How a Small Helical Binder Meets EspC, One Mutation at a Time

The target is EspC, an excreted virulence factor of the type VII ESX class from Pseudonocardia; the sequence shown may be one domain of a longer protein. The binder is a minibinder of 74 residues. Nothing here has been tested at the bench: the structures and the outcomes alike are computed, so every effect on binding is a model's prediction.

Target sequence: MSDLGEVRAVLAGVAEQLGSAYQQAGIARARLEDAVAVLDGLGEQHSEPLVPAELLQATEELERGLGLITGGASAVADIDARL
Starting binder sequence: MDILDSFESIIKALEAIAERTGKINPKLSKILQKKLKNIKKIPDSDDPNSPEALKKFFKAVSDFLDDIIDKLSD

A model of the two together, with the target as the first chain:
């Protein structure tokens, strides 16, 4: 296997793992939104706010994390294209 | 901006949720605290920015949230 072929195989593996990480982050975001709805409903029923302020910040950071993963995947694709 | 800052922010939110859940479901709160301990270990790995660490972290966060949705939605 050529050195270029080895580099491309490594890049493909990294790209696949980044795609998998992105998928898991998307699932976590969806679950977060569903959990907020559940906690809001229970908070109303129990007159006890269950959705902490930290959760809104976490939602923003999760979206930033998705952006970082996407940026990494774009960087890998750019490197591969230049080979 | 650093992915470790994002992990820390998410962990703080999960801690707050587990604590507040204890007011209405102490048994679930204990389960959530146990899961949270495992989540906190992931940033301590050799390469917390690796795709494998990211996948592990978000999967564990999803599992934590699934317990909330499943156990508190009725």
């Amino acid at each position: 296997m050529s050195d270029l072929g080895e580099v491309r195989a490594v890049l493909a593996g990294v790209a696949e793992q980044l795609g998998s990480a992105y998928q898991q982050a998307g699932i976590a975001r969806a679950r977060l939104e569903d959990a907020v709805a559940v906690l809001d409903g229970l908070g109303e029923q129990h007159s006890e706010p269950l959705v902490p302020a930290e959760l809104l910040q976490a939602t923003e950071e999760l979206e930033r994390g998705l952006g970082l993963i996407t940026g990494g995947a774009s960087a890998v694709a750019d490197i591969d294209a230049r080979l | 901006m650093d992915i470790l800052d994002s992990f820390e922010s998410i962990i703080k939110a999960l801690e707050a949720i587990a604590e507040r859940t204890g007011k209405i479901n102490p048994k679930l709160s204990k389960i959530l605290q146990k899961k949270l301990k495992n989540i906190k270990k992931i940033p301590d790995s050799d390469d917390p920015n690796s795709p494998e660490a990211l996948k592990k972290f978000f999967k564990a966060v999803s599992d934590f949230l699934d317990d909330i949705i499943d156990k508190l939605s009725d």

The starting design lays two of its helices, helix 1 and helix 3, against the target. On helix 1, the binder's S6 hydrogen-bonds to the target's E61, I17 sits among L39, P52 and L55, R20 hydrogen-bonds to the backbone of P49 and V51, and K23 forms a salt bridge with E48. On helix 3, the binder's P51 rests on the target's Q17 and L18, K55 hydrogen-bonds to S20, F58 lies against Q24, A25 and A28, and D66 forms a salt bridge with R31. The interface is therefore a greasy strip with polar and charged contacts along it. Each trial below changes the best design so far, called the parent.

Q: I'm curious whether P51N, on helix 3 of the binder, leaves the target bound more firmly than the parent does. Any insight?
A: No, less firmly, by the model's prediction. In the parent, P51 rests on the target's Q17 and L18. With N51 the model gives no reliable placement, so the new contacts can't be read. One likely reason is polarity: asparagine offers L18 a less greasy surface than proline. The parent stays as it is.

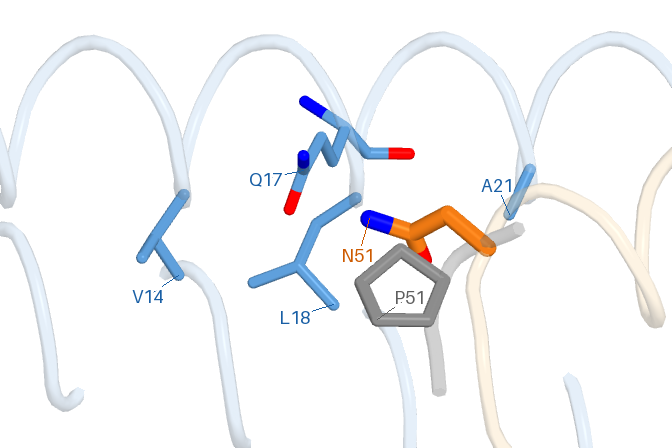
P51N in close-up, with the old side chain gray, the new one orange and the target's V14, Q17, L18 and A21 blue. The close-ups each come from a single predicted structure, whose polar contacts are dashed; the description keeps to bonds found in a majority of the models.

Q: Does binding survive I17L + F58V, one mutation on helix 1 and one on helix 3?
A: No, it is predicted to weaken. I17 starts out against the target's L39, P52 and L55, and F58 against Q24, A25 and A28. Neither replacement gets a trustworthy pose. Both keep a greasy side chain, so greasiness alone does not seem to be enough, but the pair can't show which mutation does the harm. The parent is kept.

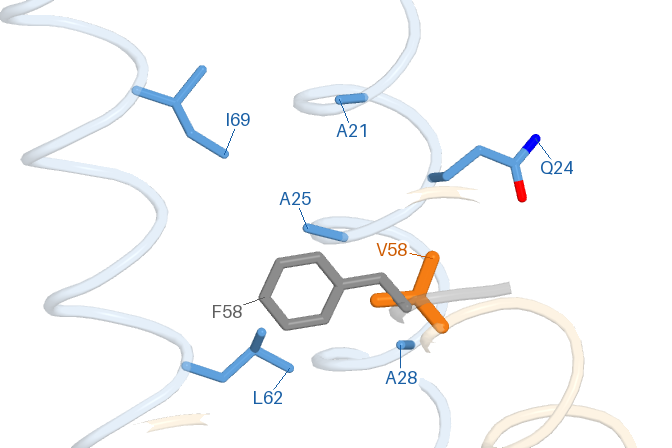
F58V in close-up, with the target's A21, Q24, A25, A28, L62 and I69.

Q: Predict the outcome of K59R, on helix 3, on complex formation with the target.
A: Complex formation is predicted to be unaffected. K59 only grazes the target's Q24, and R59 does the same. The positive charge is kept at a spot with little contact to lose, which probably explains the calm result. With no gain, the parent does not change.

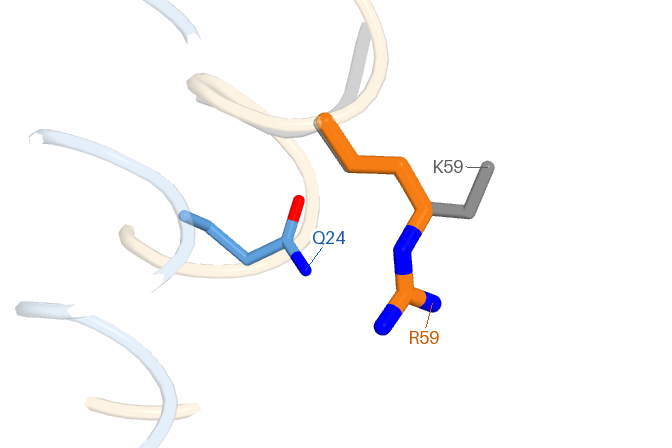
K59R in close-up, with the target's Q24.

Q: Statement: K55R, on helix 3, would impair recognition of the target. True?
A: Not true; recognition is expected to hold steady. K55 hydrogen-bonds to the target's S20 and lies against S20 and A21. R55 loses that hydrogen bond but still covers S20 and A21, and it reaches Q24 as well. The loss and the gain may roughly cancel, with the charge unchanged. The parent stays.

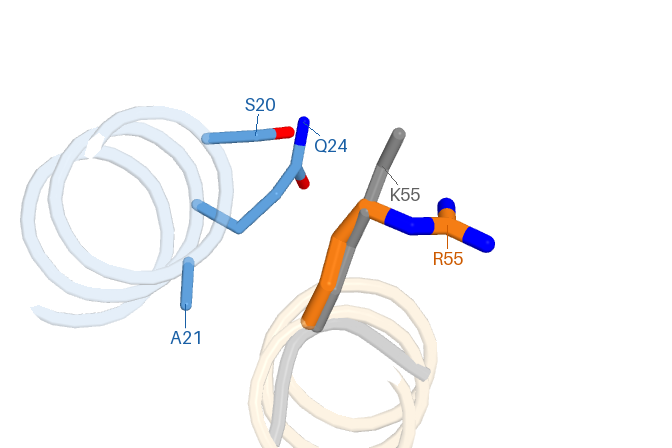
K55R in close-up, with the target's S20, A21 and Q24.

Q: Would K56A, next along helix 3, leave the target bound more firmly than the parent does?
A: Neither more nor less: the prediction is equally firm binding. K56 has no lasting contact with the target, and neither does A56. Removing a long charged side chain that isn't touching the partner would be expected to matter little. The parent carries on unchanged.

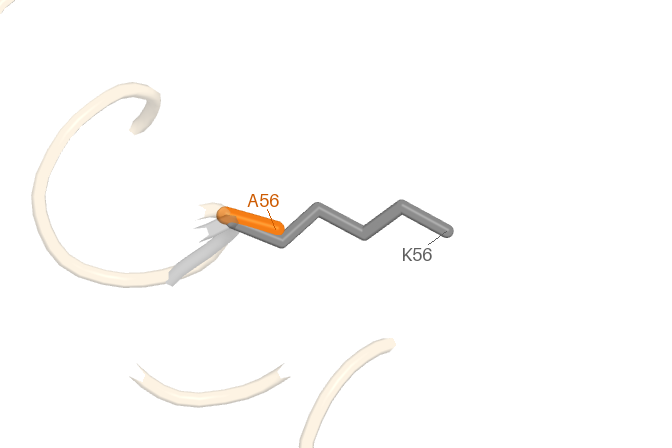
K56A in close-up, where no target residue lies close enough to be drawn.

Q: Does binding survive F58Q, which swaps an aromatic ring on helix 3 for a polar side chain?
A: Yes, and it is predicted to improve. F58 lies on the target's Q24, A25 and A28. Q58 hydrogen-bonds to Q24 and rests on I27 and A28. The whole pose shifts too: the binder's S6 gives up its contacts with E61, while S9 gains A58, I10 moves from A58 to L32, and I24 gains E48. A polar side chain facing the polar Q24 is a plausible reason, though the shift may contribute. F58Q is carried forward in the new parent.

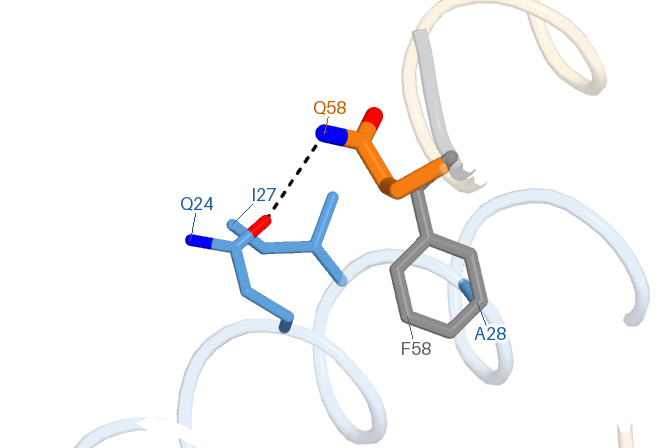
F58Q in close-up, the old binder laid onto the new pose, with the target's Q24, I27 and A28.

Q: Predict the outcome of M1S + S62A, at the binder's first residue and on helix 3, on complex formation.
A: Complex formation is predicted to be favoured. M1 gives up its contact with the target's L18, and S1 makes no steady contact at all. S62 only brushes R31, whereas A62 rests against it. Elsewhere, S6 now hydrogen-bonds to the backbone of E61, and P51 touches Q17. The gain on R31 hints at position 62, but the two mutations are not separated, so neither earns the credit alone. Both enter the parent.

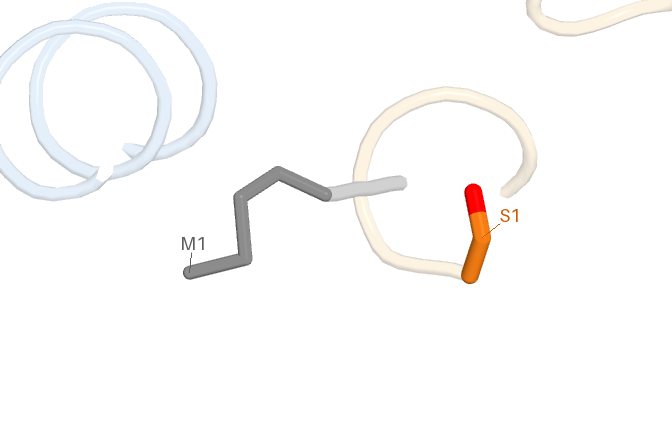
M1S in close-up, the old binder laid onto the new pose, where no target residue lies close enough to be drawn.

Q: Statement: I10V, on helix 1, would impair recognition of the target. True?
A: Not true; recognition is predicted to improve. I10 rests on the target's L32, and V10 rests on both L32 and L62. Valine is slightly smaller but just as greasy, and that size may suit the space between these two leucines better. I10V joins the parent.

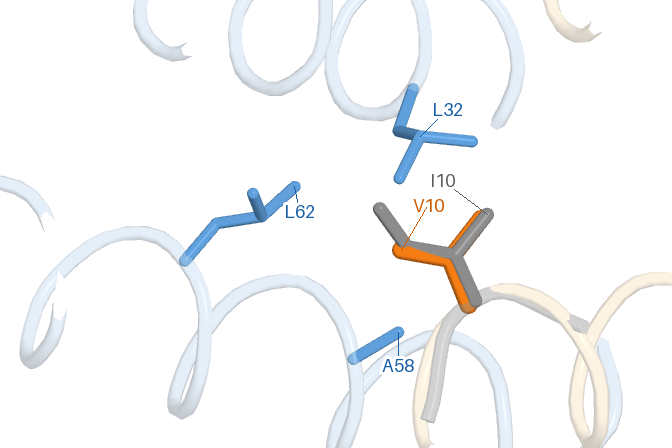
I10V in close-up, with the target's L32, A58 and L62.

Q: I'd value your view: does R20K + Q58F, on helices 1 and 3, bind the target more firmly than the parent?
A: No, far less firmly, according to the model. K20 keeps everything R20 has: the hydrogen bond to the backbone of the target's P49 and the contacts with L50 and P52. F58 loses the hydrogen bond to Q24, though it touches Q24, A25, A28 and L62. The pose shifts, and V10 lets go of L32 and L62. The visible losses point towards position 58, but the pair leaves the blame shared. The parent stands.

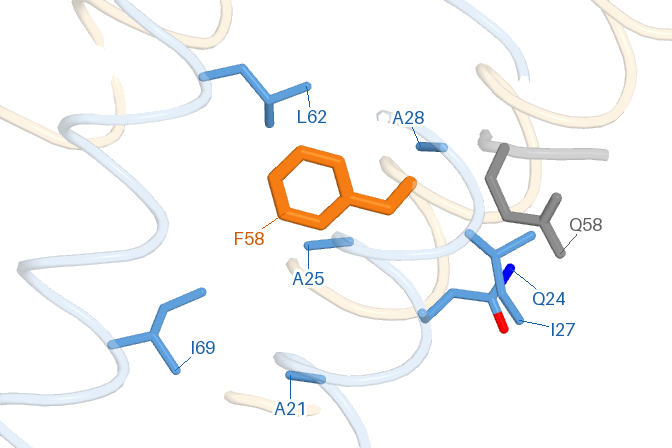
Q58F in close-up, with the target's A21, Q24, A25, I27, A28, L62 and I69.

Q: Does binding survive Q58F + S73T, both on helix 3?
A: No, it is predicted to weaken greatly. F58 again swaps the hydrogen bond to the target's Q24 for greasy contacts, and V10 again leaves L32 and L62. S73 barely meets L42, and T73 barely meets V38, so little seems to be at stake there. A ring can't replace the polar link to Q24, which is a reasonable inference but not proof from a pair. The parent is retained.

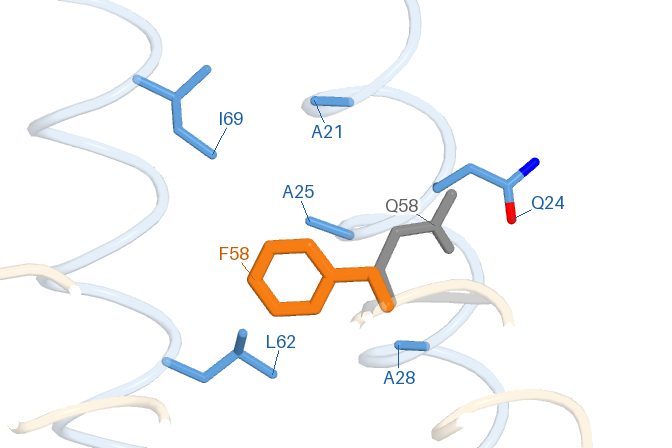
Q58F in close-up, the old binder laid onto the new pose, with the target's A21, Q24, A25, A28, L62 and I69.

Q: Predict the outcome of S6L + S73F, near the two ends of the binder, on complex formation.
A: Complex formation is predicted to be strongly disfavoured. S6 hydrogen-bonds to the backbone of the target's E61 and touches L62. L6 covers E61 and L62 but can't form that hydrogen bond. F73 gains a contact with L42, while V10 loses L32 and I24 loses E48. Losing a polar group beside E61 may be costly, though the mutations come together. The parent doesn't move.

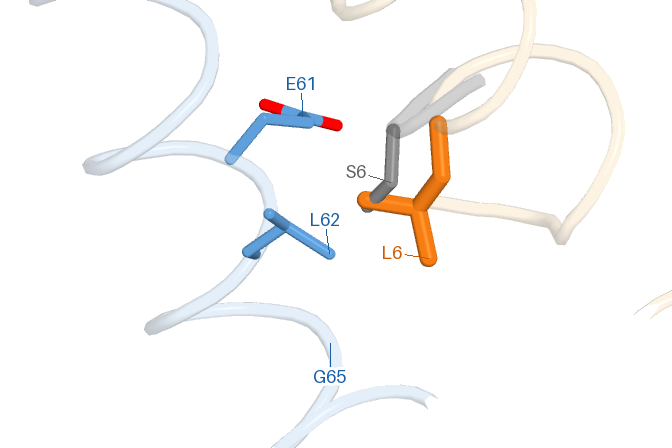
S6L in close-up, with the target's E61, L62 and G65.

Q: Statement: I17A + P51I, on helices 1 and 3, would impair recognition of the target. True?
A: True, recognition is predicted to be badly impaired. I17 rests on the target's P52, while the smaller A17 only skims P52 and L55. I51 still touches Q17 but trades S20 for L18. The pose shifts, and S9 loses A58. The shrunken side chain at 17 is a likely contributor, but P51I can't be cleared. The parent remains.

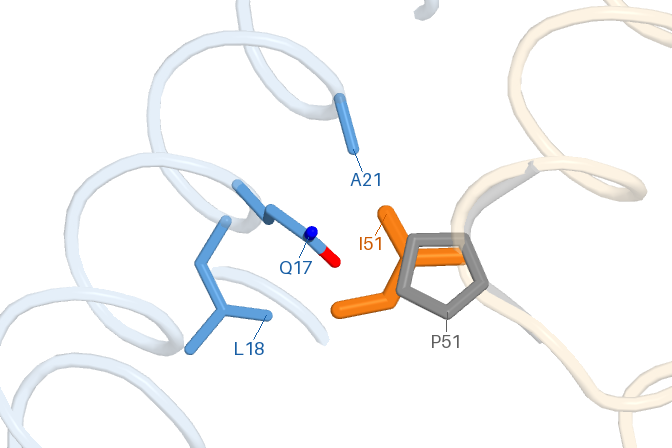
P51I in close-up, the old binder laid onto the new pose, with the target's Q17, L18 and A21.

Q: Would I17V, a small trim on helix 1, bind the target more firmly than the parent?
A: No, much less firmly, the model predicts. I17 and V17 both rest on the target's P52, so the listed contacts do not explain so large a drop. Valine is smaller, and a less complete fill is possible, but that remains a guess. The parent is unchanged.

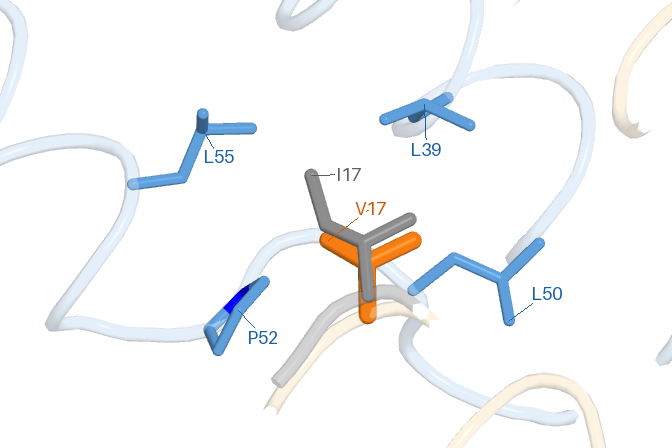
I17V in close-up, with the target's L39, L50, P52 and L55.

Q: Does binding survive S6I + K55A, on helices 1 and 3?
A: No, a large loss is predicted. I6 touches the target's E61 but has no hydrogen bond to its backbone, and it leaves L62. K55 sits against Q24, while the short, uncharged A55 sits against A21. V10 moves from L32 to A58. Swapping a polar side chain for a greasy one at 6 may hurt, but the loss of lysine at 55 could matter as well. The parent holds.

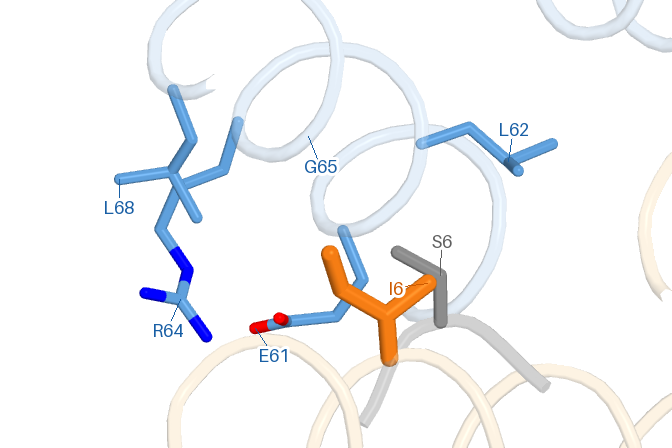
S6I in close-up, with the target's E61, L62, R64, G65 and L68.

Q: Predict the outcome of R20K, alone on helix 1, on complex formation.
A: Complex formation is predicted to be disfavoured. K20 keeps the hydrogen bond to the backbone of the target's P49 and the contacts with L50 and P52. The charge is also the same, so the local contacts don't account for the loss. Elsewhere, Q58 no longer rests on Q24, which may be part of it. The parent stays in place.

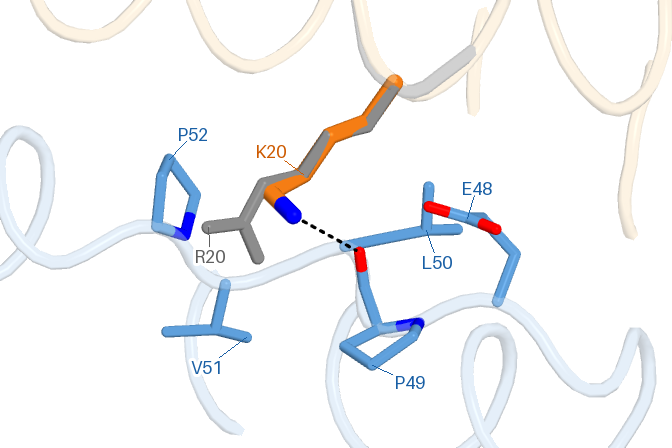
R20K in close-up, with the target's E48, P49, L50, V51 and P52.

Q: Statement: S6T + R20K, both on helix 1, would impair recognition of the target. True?
A: True, recognition is predicted to be impaired. T6 still touches the target's L62 but loses the hydrogen bond to the backbone of E61. K20 keeps its contacts and adds P49. A62 also comes away from R31. R20K is already predicted to weaken binding by itself, so what S6T adds is unclear. The parent is kept.

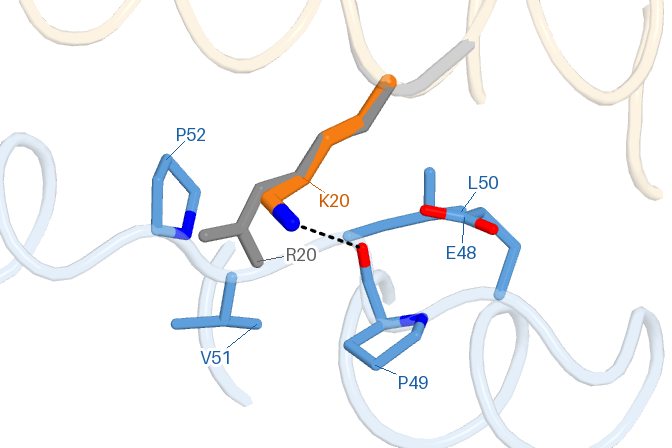
R20K, made here together with S6T, in close-up with the target's E48, P49, L50, V51 and P52.

Q: Does A16L, on helix 1, hold the target more firmly than the parent does?
A: No, far less firmly, by prediction. A16 rests on the target's P52, and L16 rests on P52 and E54. That local gain comes with losses nearby: S9 leaves A58, and V10 leaves L32. Leucine is much bulkier than alanine, so crowding is a fair inference. The parent stays.

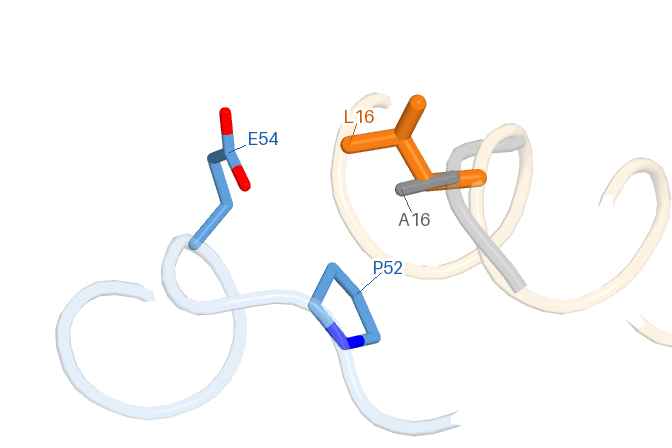
A16L in close-up, with the target's P52 and E54.

Q: Does binding survive Q58F, this time on its own?
A: No, it is predicted to weaken greatly. F58 gives up the hydrogen bond to the target's Q24 and the contact with I27, and gains A25 and L62. S9 leaves A58, and V10 leaves L32. With no other mutation present, the loss belongs to this swap, most likely because a greasy ring replaces a polar partner for Q24. The parent is unaltered.

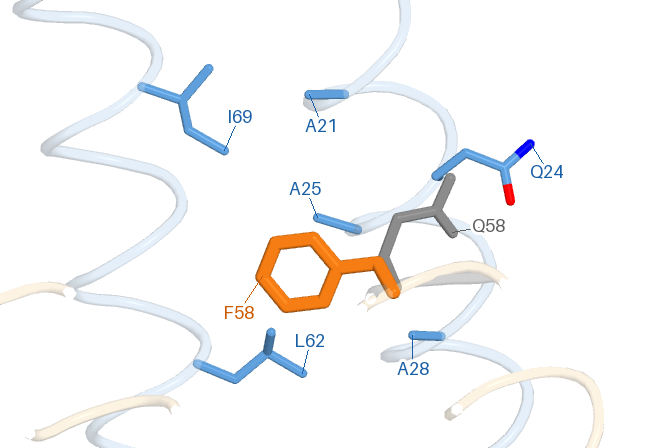
Q58F in close-up, the old binder laid onto the new pose, with the target's A21, Q24, A25, A28, L62 and I69.

Q: Predict the outcome of K12H + Q58L, on helices 1 and 3, on complex formation.
A: Complex formation is predicted to be strongly disfavoured. K12 barely meets the target's E54, while Q58 holds Q24 by a hydrogen bond. Neither new side chain is placed with confidence. Leucine can't offer the polar link to Q24, which fits the drop, though K12H is not ruled out. The parent is not replaced.

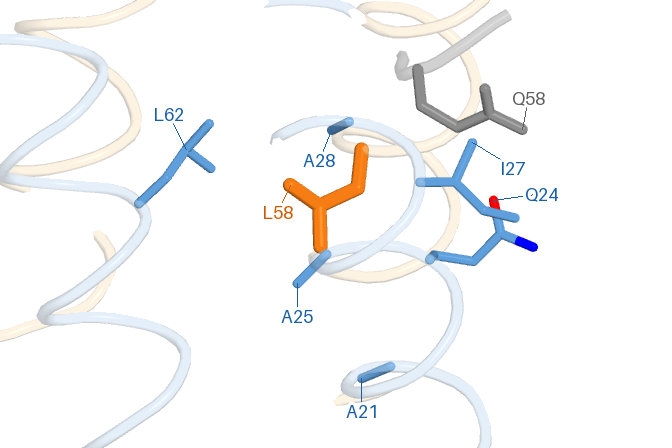
Q58L in close-up, with the target's A21, Q24, A25, I27, A28 and L62.

The best design is therefore the starting binder with F58Q + M1S + S62A + I10V, and it is predicted to bind far better than the start.

Final binder sequence: SDILDSFESVIKALEAIAERTGKINPKLSKILQKKLKNIKKIPDSDDPNSPEALKKFQKAVADFLDDIIDKLSD

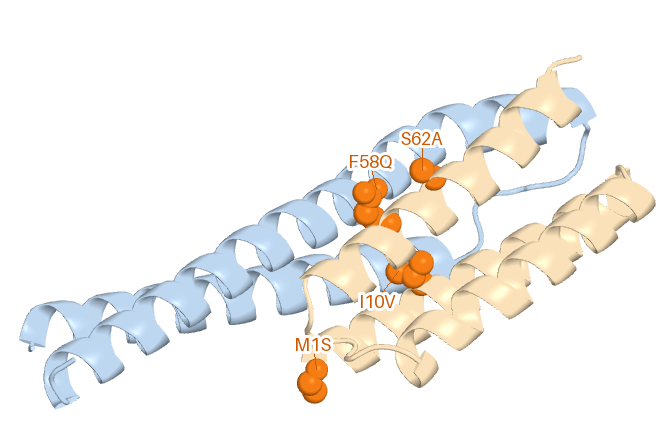
The whole final complex, with the target pale blue, the binder pale orange and the side chains that differ from the start shown as orange spheres.

What does this target want from a binder? The predictions favor a polar side chain at binder position 58, facing the target's Q24. Glutamine improves on phenylalanine there, and putting phenylalanine back alone costs a great deal. Valine and leucine also fail, though only in pairs.

On helix 1, they favor a greasy side chain of the right size at each position. Valine suits 10, between the target's L32 and L62. Isoleucine suits 17, against P52, where even valine is much worse. Alanine suits 16, where leucine is too costly. Arginine is preferred at 20, near P49, L50 and P52; lysine is worse even though it keeps the charge, and the contacts don't say why. Serine at 6, bonded to the backbone of E61, looks worth keeping, but its replacements were only tried alongside other mutations.

On helix 3, proline at 51 is favored over asparagine, while isoleucine there was only tried in a pair. Alanine at 62, against R31, arrives with a gain it shares with M1S. Positions 55, 56 and 59 tolerated K55R, K56A and K59R in the starting design, so they look like places for freer choice, although K55A appears in a failing pair.

The things to avoid are greasy replacements at 58, added bulk at 16 and trimming at 17. More contact is not always better: several mutations gain a neighbour locally and are still predicted to bind worse.